The starting design was an antibody Fv set against strands and neighbouring loops of a PRC-barrel domain-containing protein from Candidatus Micrarchaeota. All structures and binding effects described here were computed, not measured in a laboratory.

Target: MTMRLSRLYGMDIYSDAGKYLGRVIDLILDLEKGEVVRMTMQPLTTVSREEARKILREASVLYKNVKSVEDVVVVTKGTAAEKLMELPEEEVRGYGR

Starting design: VH: EVQLLESGGGLVQPGGSLRLSCAASGFTSDFKRMAWVRQAPGKGLEWVSLLHVAINKAYYADSVKGRFTISRDNSKNTLFLQMNRLRVEDTAVYFCVRDTFVGIRLLVLWGRGTLVTVSS VL: DIQMTQSPSTLSASVGDRVTMTCRASQTVRANLAWYQQKPGKAPKLLIYQVLILASGIPSRFSGSGSGTEFTLTISSLQPDDVATYYCQQELDGYTFGLGTKVEIK

Residues are numbered sequentially along each chain, without an antibody numbering scheme. Heavy-chain D99 and light-chain E91 formed salt bridges with target R23, while heavy-chain F101 lay across target G10, R23 and I25. The heavy chain also reached target Y9, D12, Y14 and Y20, and the light chain covered target L21 and the M41–P43 loop.

## Variant 1: histidine, phenylalanine and leucine

Heavy-chain H52I + F101G with light-chain L52I made predicted binding far weaker. No reliable pose emerged. Isoleucine could not repeat H52's hydrogen bond to target Y14, and glycine removed the F101 ring, so either loss may have contributed.

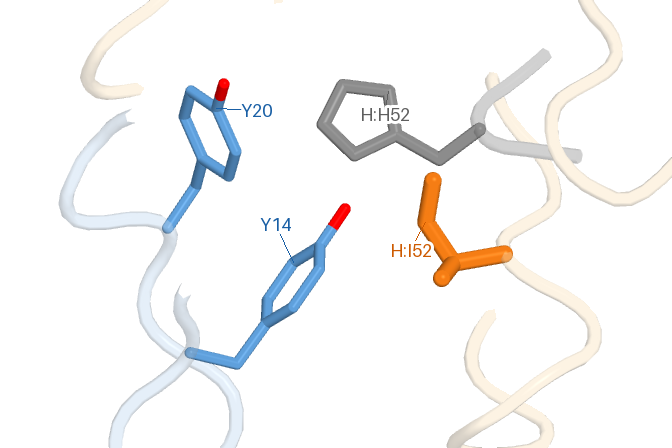
Heavy-chain H52I beside target Y14 and Y20, with the old side chain gray, the new one orange and target residues blue. Each close-up shows one of several predicted models, with close polar atoms joined by dashes; the discussion ignores those that don't recur across predictions.

## Variant 2: moving an arginine

Heavy-chain R33T + I104R came out behind in the prediction. In CDR-H1, R33 had formed a salt bridge with target D12 and a hydrogen bond to Y20, whereas the short threonine only grazed target R23. In CDR-H3, R104 kept isoleucine's contact with target Y9 and paired with D26, but light-chain E91 lost its salt bridge. The losses apparently outweighed the gain.

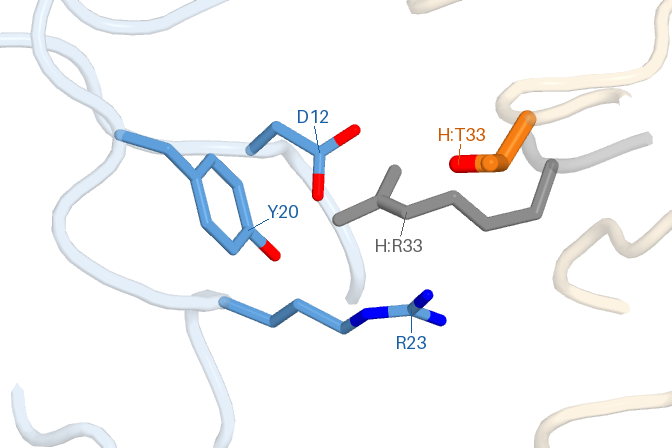
Heavy-chain R33T with target D12, Y20 and R23.

## Variant 3: CDR-H3 and CDR-L2

Predicted binding fell sharply with heavy-chain I104M and light-chain Q50K + L52Y. Q50 had rested against target I25 and hydrogen-bonded to the M41 backbone. Lysine may have suited that spot poorly, but the variant's placement was too uncertain to tell.

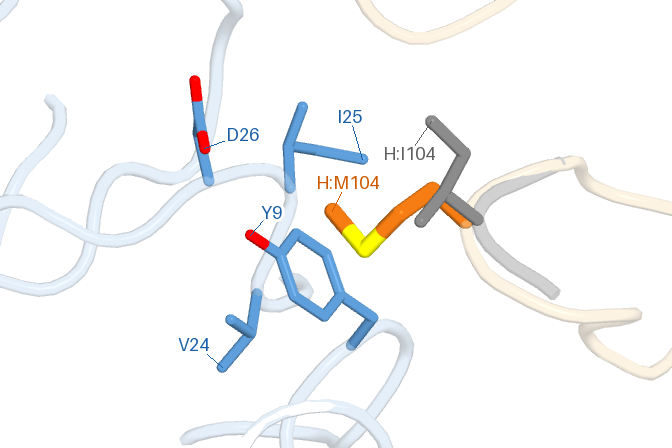
Heavy-chain I104M near target Y9, V24, I25 and D26, with the variant laid onto the earlier design's pose.

## Variant 4: valine and lysine

Heavy-chain I104V + light-chain N32K finished far behind in the prediction, without a dependable pose. N32 had hydrogen-bonded to the backbone of target L21, a geometry that a long, charged lysine might not reproduce. Valine also offered less surface to target Y9.

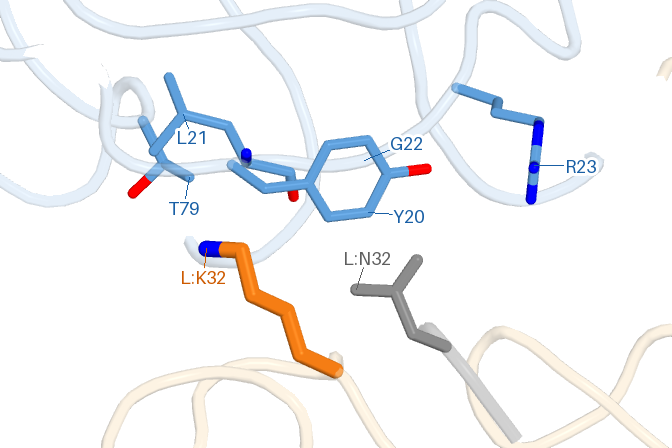
Light-chain N32K with target Y20, L21, G22, R23 and T79.

## Variant 5: prolines in two loops

With heavy-chain F101P + L106I and light-chain R30P, predicted binding was much weaker. The complex could not be placed with confidence. The prolines removed the F101 ring and the R30 side chain that had touched target L21 and T79, and may have distorted both loops.

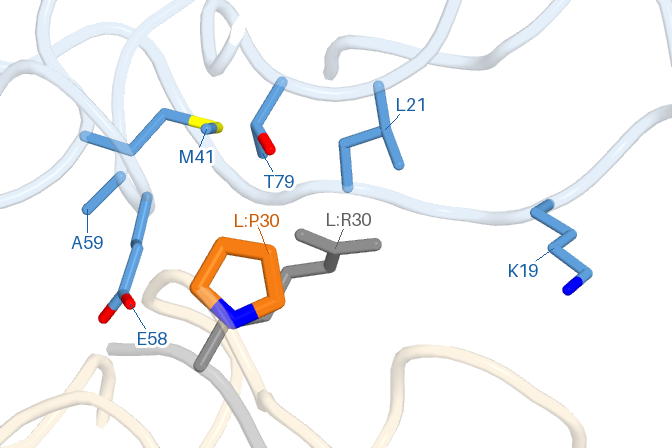
Light-chain R30P with target K19, L21, M41, E58, A59 and T79.

## Variant 6: larger nonpolar side chains

Heavy-chain A54V + light-chain L52F left predicted binding about level. Valine settled against target D71 and V72, which alanine had only brushed, and phenylalanine added target Q42 to the existing P43 contact. The extra packing brought no clear benefit, so the starting design remained the running best.

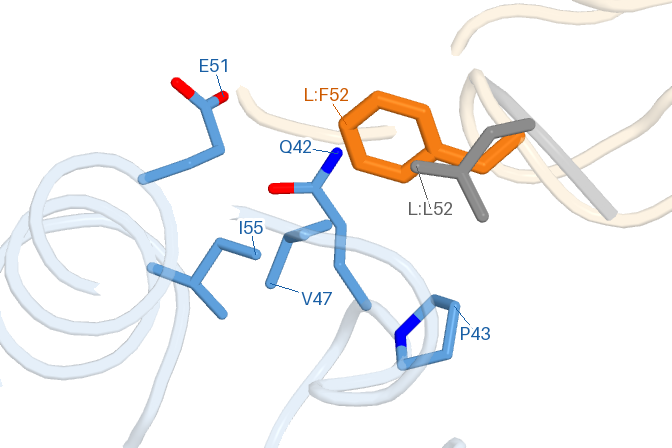
Light-chain L52F with target Q42, P43, V47, E51 and I55.

## Variant 7: polar to nonpolar

The prediction put heavy-chain R33L + light-chain Q50V far behind. No trustworthy pose was found, but neither new side chain could supply the earlier polar bonds to target D12, Y20 or the M41 backbone.

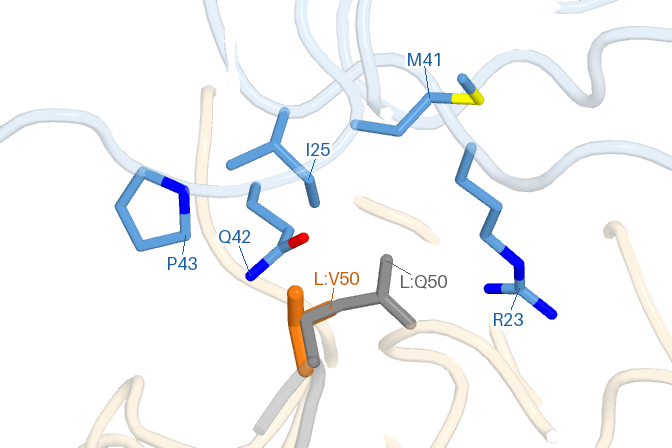
Light-chain Q50V with target R23, I25, M41, Q42 and P43.

## Variant 8: two arginines

Heavy-chain H52R + I104R gave stronger predicted binding. In CDR-H2, R52 preserved histidine's hydrogen bond to target Y14 and its contact with Y20. R104 lay against target Y9 and added a salt bridge to D26, while light-chain Q50 gained a backbone hydrogen bond to target Q42.

Arginine's long stem and charged tip plausibly suited an aromatic residue beside an acid. Unlike in variant 2, heavy-chain R33 stayed in place, though neither swap was tested alone. Both were carried forward as the running best.

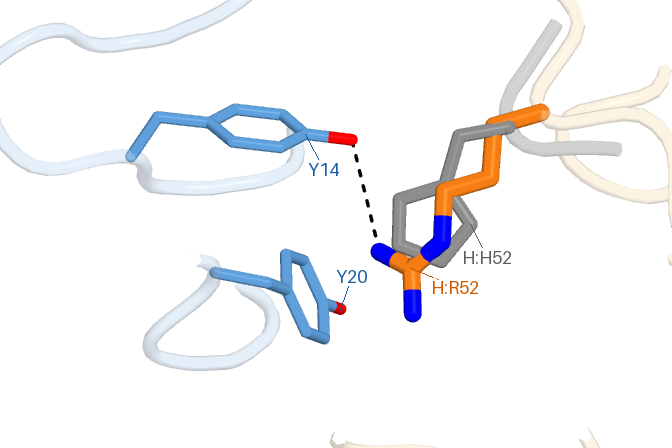
Heavy-chain H52R with target Y14 and Y20.

## Variant 9: histidine, leucine and valine

Heavy-chain R33H + I55L with light-chain A31V came out ahead in the prediction. R33 had paired with target D12 but also held a positive charge close to target R23. H33 hydrogen-bonded to both and nestled against Y20, probably easing the repulsion while keeping polar contact.

Heavy-chain L55 touched target V72 as well as Y14, and light-chain V31 extended alanine's contact with target Q42 to M41 and A59. Heavy-chain K57 also met target Y14, although heavy-chain R52 lost its hydrogen bond there. The three swaps shared the credit and joined the running best.

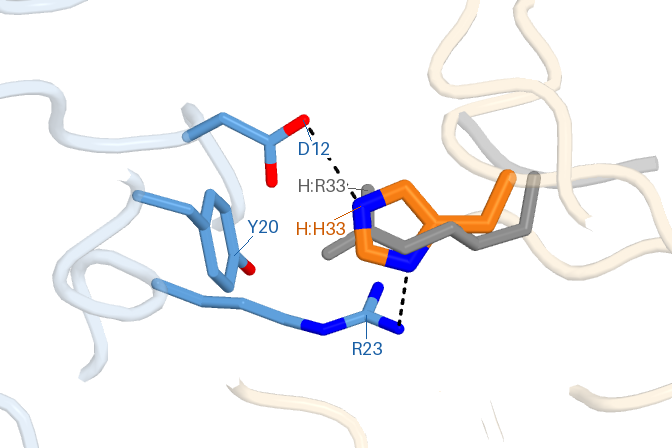
Heavy-chain R33H with target D12, Y20 and R23.

## Variant 10: lysine, glycine and aspartate

Predicted binding was far weaker for heavy-chain R104K with light-chain N32G + Y49D. The framework residue D49 formed a salt bridge with target R23, but the pose shifted. K104 no longer held target Y9 or D26, G32 lost the L21 backbone, and heavy-chain H33 traded its hydrogen bonds to target D12 and R23 for one to Y14. The new charge pair apparently could not compensate.

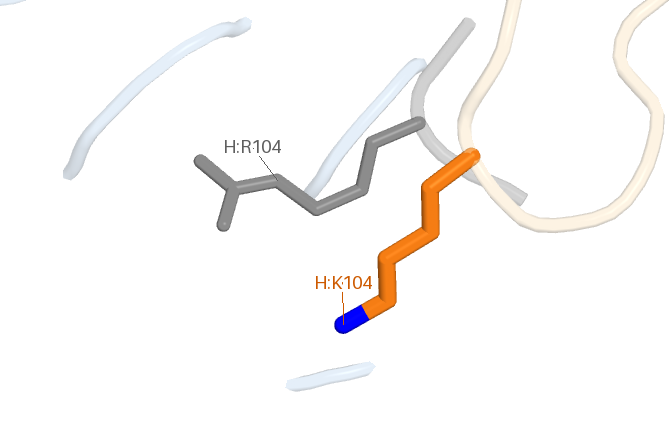
Heavy-chain R104K, with the old binder laid onto the new pose and no target residue close enough to draw.

## Variant 11: proline, valine and arginine

Heavy-chain L55P + D99V with light-chain Y49R fell far behind in the prediction and gave no reliable placement. Valine removed an acidic partner of target R23, and the new arginine may have added positive charge nearby. Proline could also have disturbed the packing against target Y14 and V72.

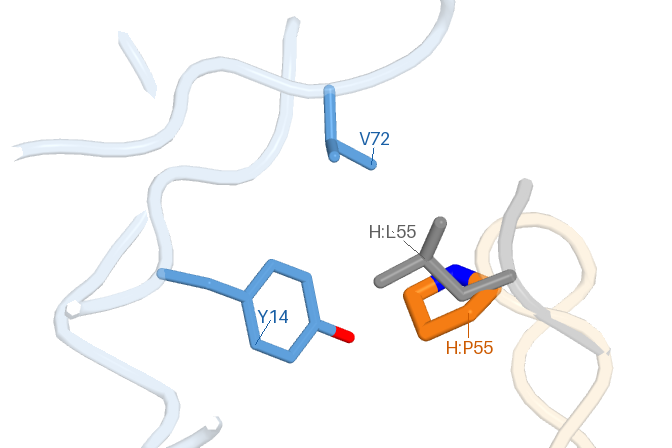
Heavy-chain L55P with target Y14 and V72.

## Variant 12: CDR-H3 and CDR-L1

Heavy-chain D99P + light-chain R30K weakened predicted binding. Proline gave up the salt bridge to target R23, and heavy-chain H33 lost its hold on that residue too. K30 skimmed target L21, where R30 had leaned on T79. Contacts gained elsewhere, including a hydrogen bond from heavy-chain R104 to the target I25 backbone, apparently fell short.

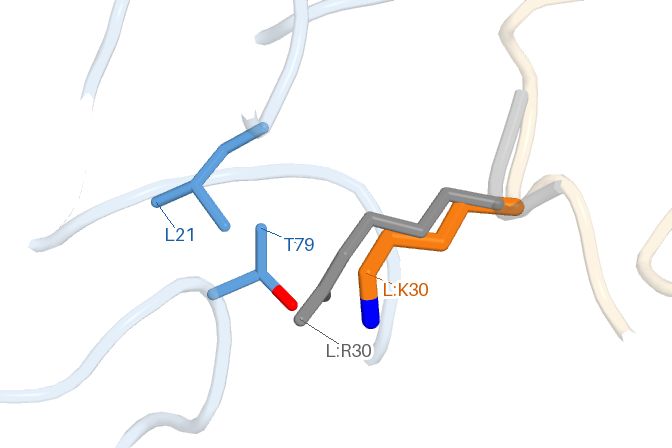
Light-chain R30K with target L21 and T79.

## Variant 13: branched side chains

For heavy-chain L55V with light-chain R30V + N32L, predicted binding was much weaker. The pose was unresolved. Leucine could not make N32's side-chain hydrogen bond to the target L21 backbone, and both valines had less reach than the residues they replaced.

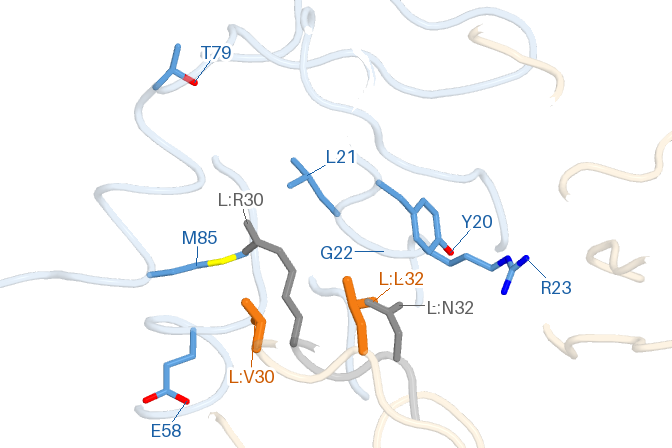
Light-chain N32L and R30V with target Y20, L21, G22, R23, E58, T79 and M85.

## Variant 14: aromatics and a leucine

The prediction placed heavy-chain Y59F + F101L with light-chain L52I well behind the running best. L101 reached only target G10, losing R23 and I25, and heavy-chain H33 let go of target D12. F59 made no lasting contact, while I52 touched target Q42 and P43. This suggested that a broad ring fitted position 101 better, though the swaps were not separated.

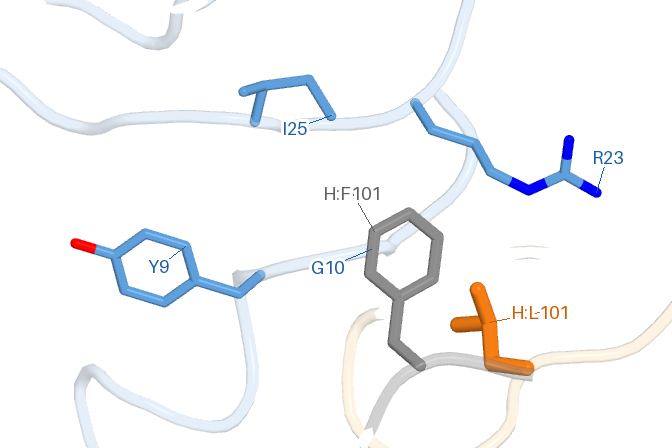
Heavy-chain F101L with target Y9, G10, R23 and I25.

## Variant 15: arginine, tryptophan and leucine

Heavy-chain H33R + R52W with light-chain E91L greatly weakened predicted binding. No convincing pose remained. The swaps restored the arginine that had sat near target R23 while removing one of R23's acidic partners, a plausibly repulsive combination. Tryptophan also added bulk where R52 had met target Y20.

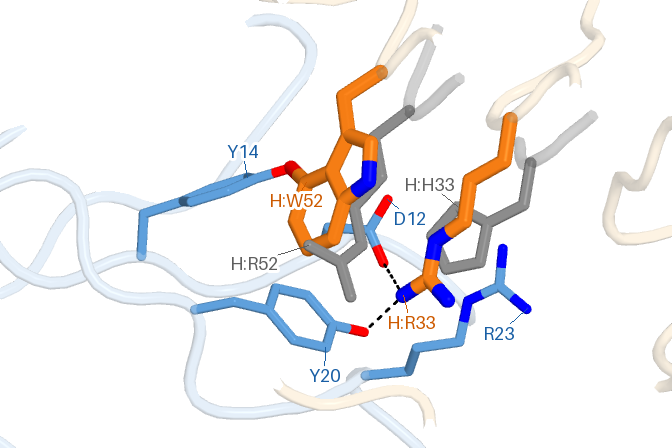
Heavy-chain H33R and R52W with target D12, Y14, Y20 and R23.

## Variant 16: methionine and tyrosine

Predicted binding was essentially unchanged by heavy-chain L55M + R104Y. Methionine kept the contacts with target Y14 and V72. Tyrosine stayed against target Y9 without the D26 salt bridge, suggesting that this charge pair was replaceable here. Neither swap was carried forward.

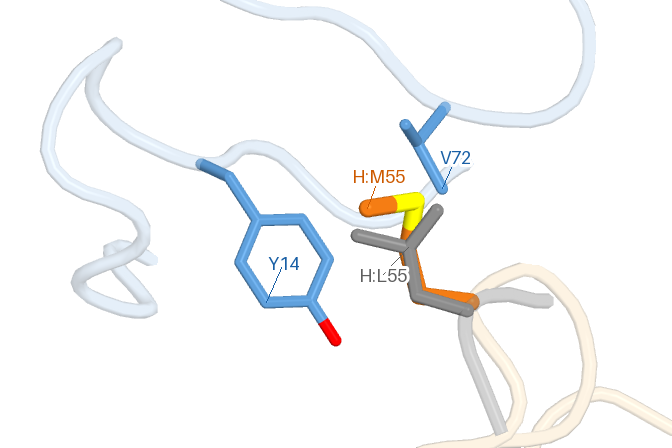
Heavy-chain L55M with target Y14 and V72.

## What the predictions favor

Variant 9 was the overall best, carrying heavy-chain R33H + H52R + I55L + I104R and light-chain A31V. Its predicted binding was far stronger than the starting design's, with a moderately confident interface.

Final design: VH: EVQLLESGGGLVQPGGSLRLSCAASGFTSDFKHMAWVRQAPGKGLEWVSLLRVALNKAYYADSVKGRFTISRDNSKNTLFLQMNRLRVEDTAVYFCVRDTFVGRRLLVLWGRGTLVTVSS VL: DIQMTQSPSTLSASVGDRVTMTCRASQTVRVNLAWYQQKPGKAPKLLIYQVLILASGIPSRFSGSGSGTEFTLTISSLQPDDVATYYCQQELDGYTFGLGTKVEIK

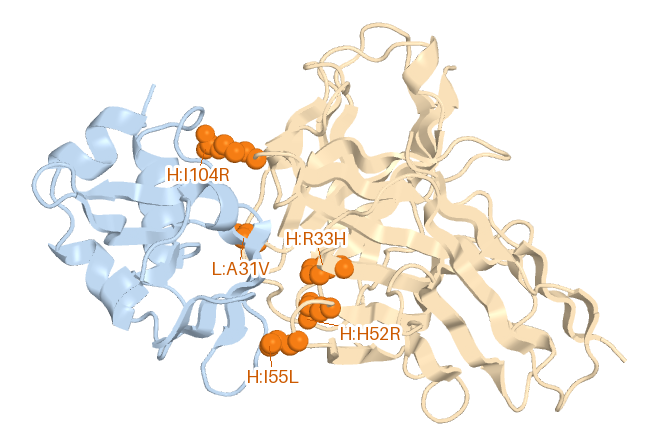
The final complex, with the target pale blue, the binder pale orange and side chains that differ from the start as orange spheres.

Because swaps always came in groups, preferences at single positions remain inferences. The predictions favor surrounding target R23 with acids at heavy-chain 99 and light-chain 91, a hydrogen-bonding histidine at heavy-chain 33 and a phenylalanine at heavy-chain 101. They also favor keeping the amides of light-chain N32 and Q50 for the target's backbone at L21 and M41.

Around that core, the favored side chains are arginine at heavy-chain 52 against target Y20, leucine or methionine at heavy-chain 55 against Y14 and V72, and arginine or tyrosine at heavy-chain 104 against Y9. Valine at light-chain 31 appears to suit target M41, Q42 and A59. The predictions argue against removing R23's acidic partners, crowding it with positive charge, trading backbone-binding amides for other side chains, or putting proline into the contacting loops.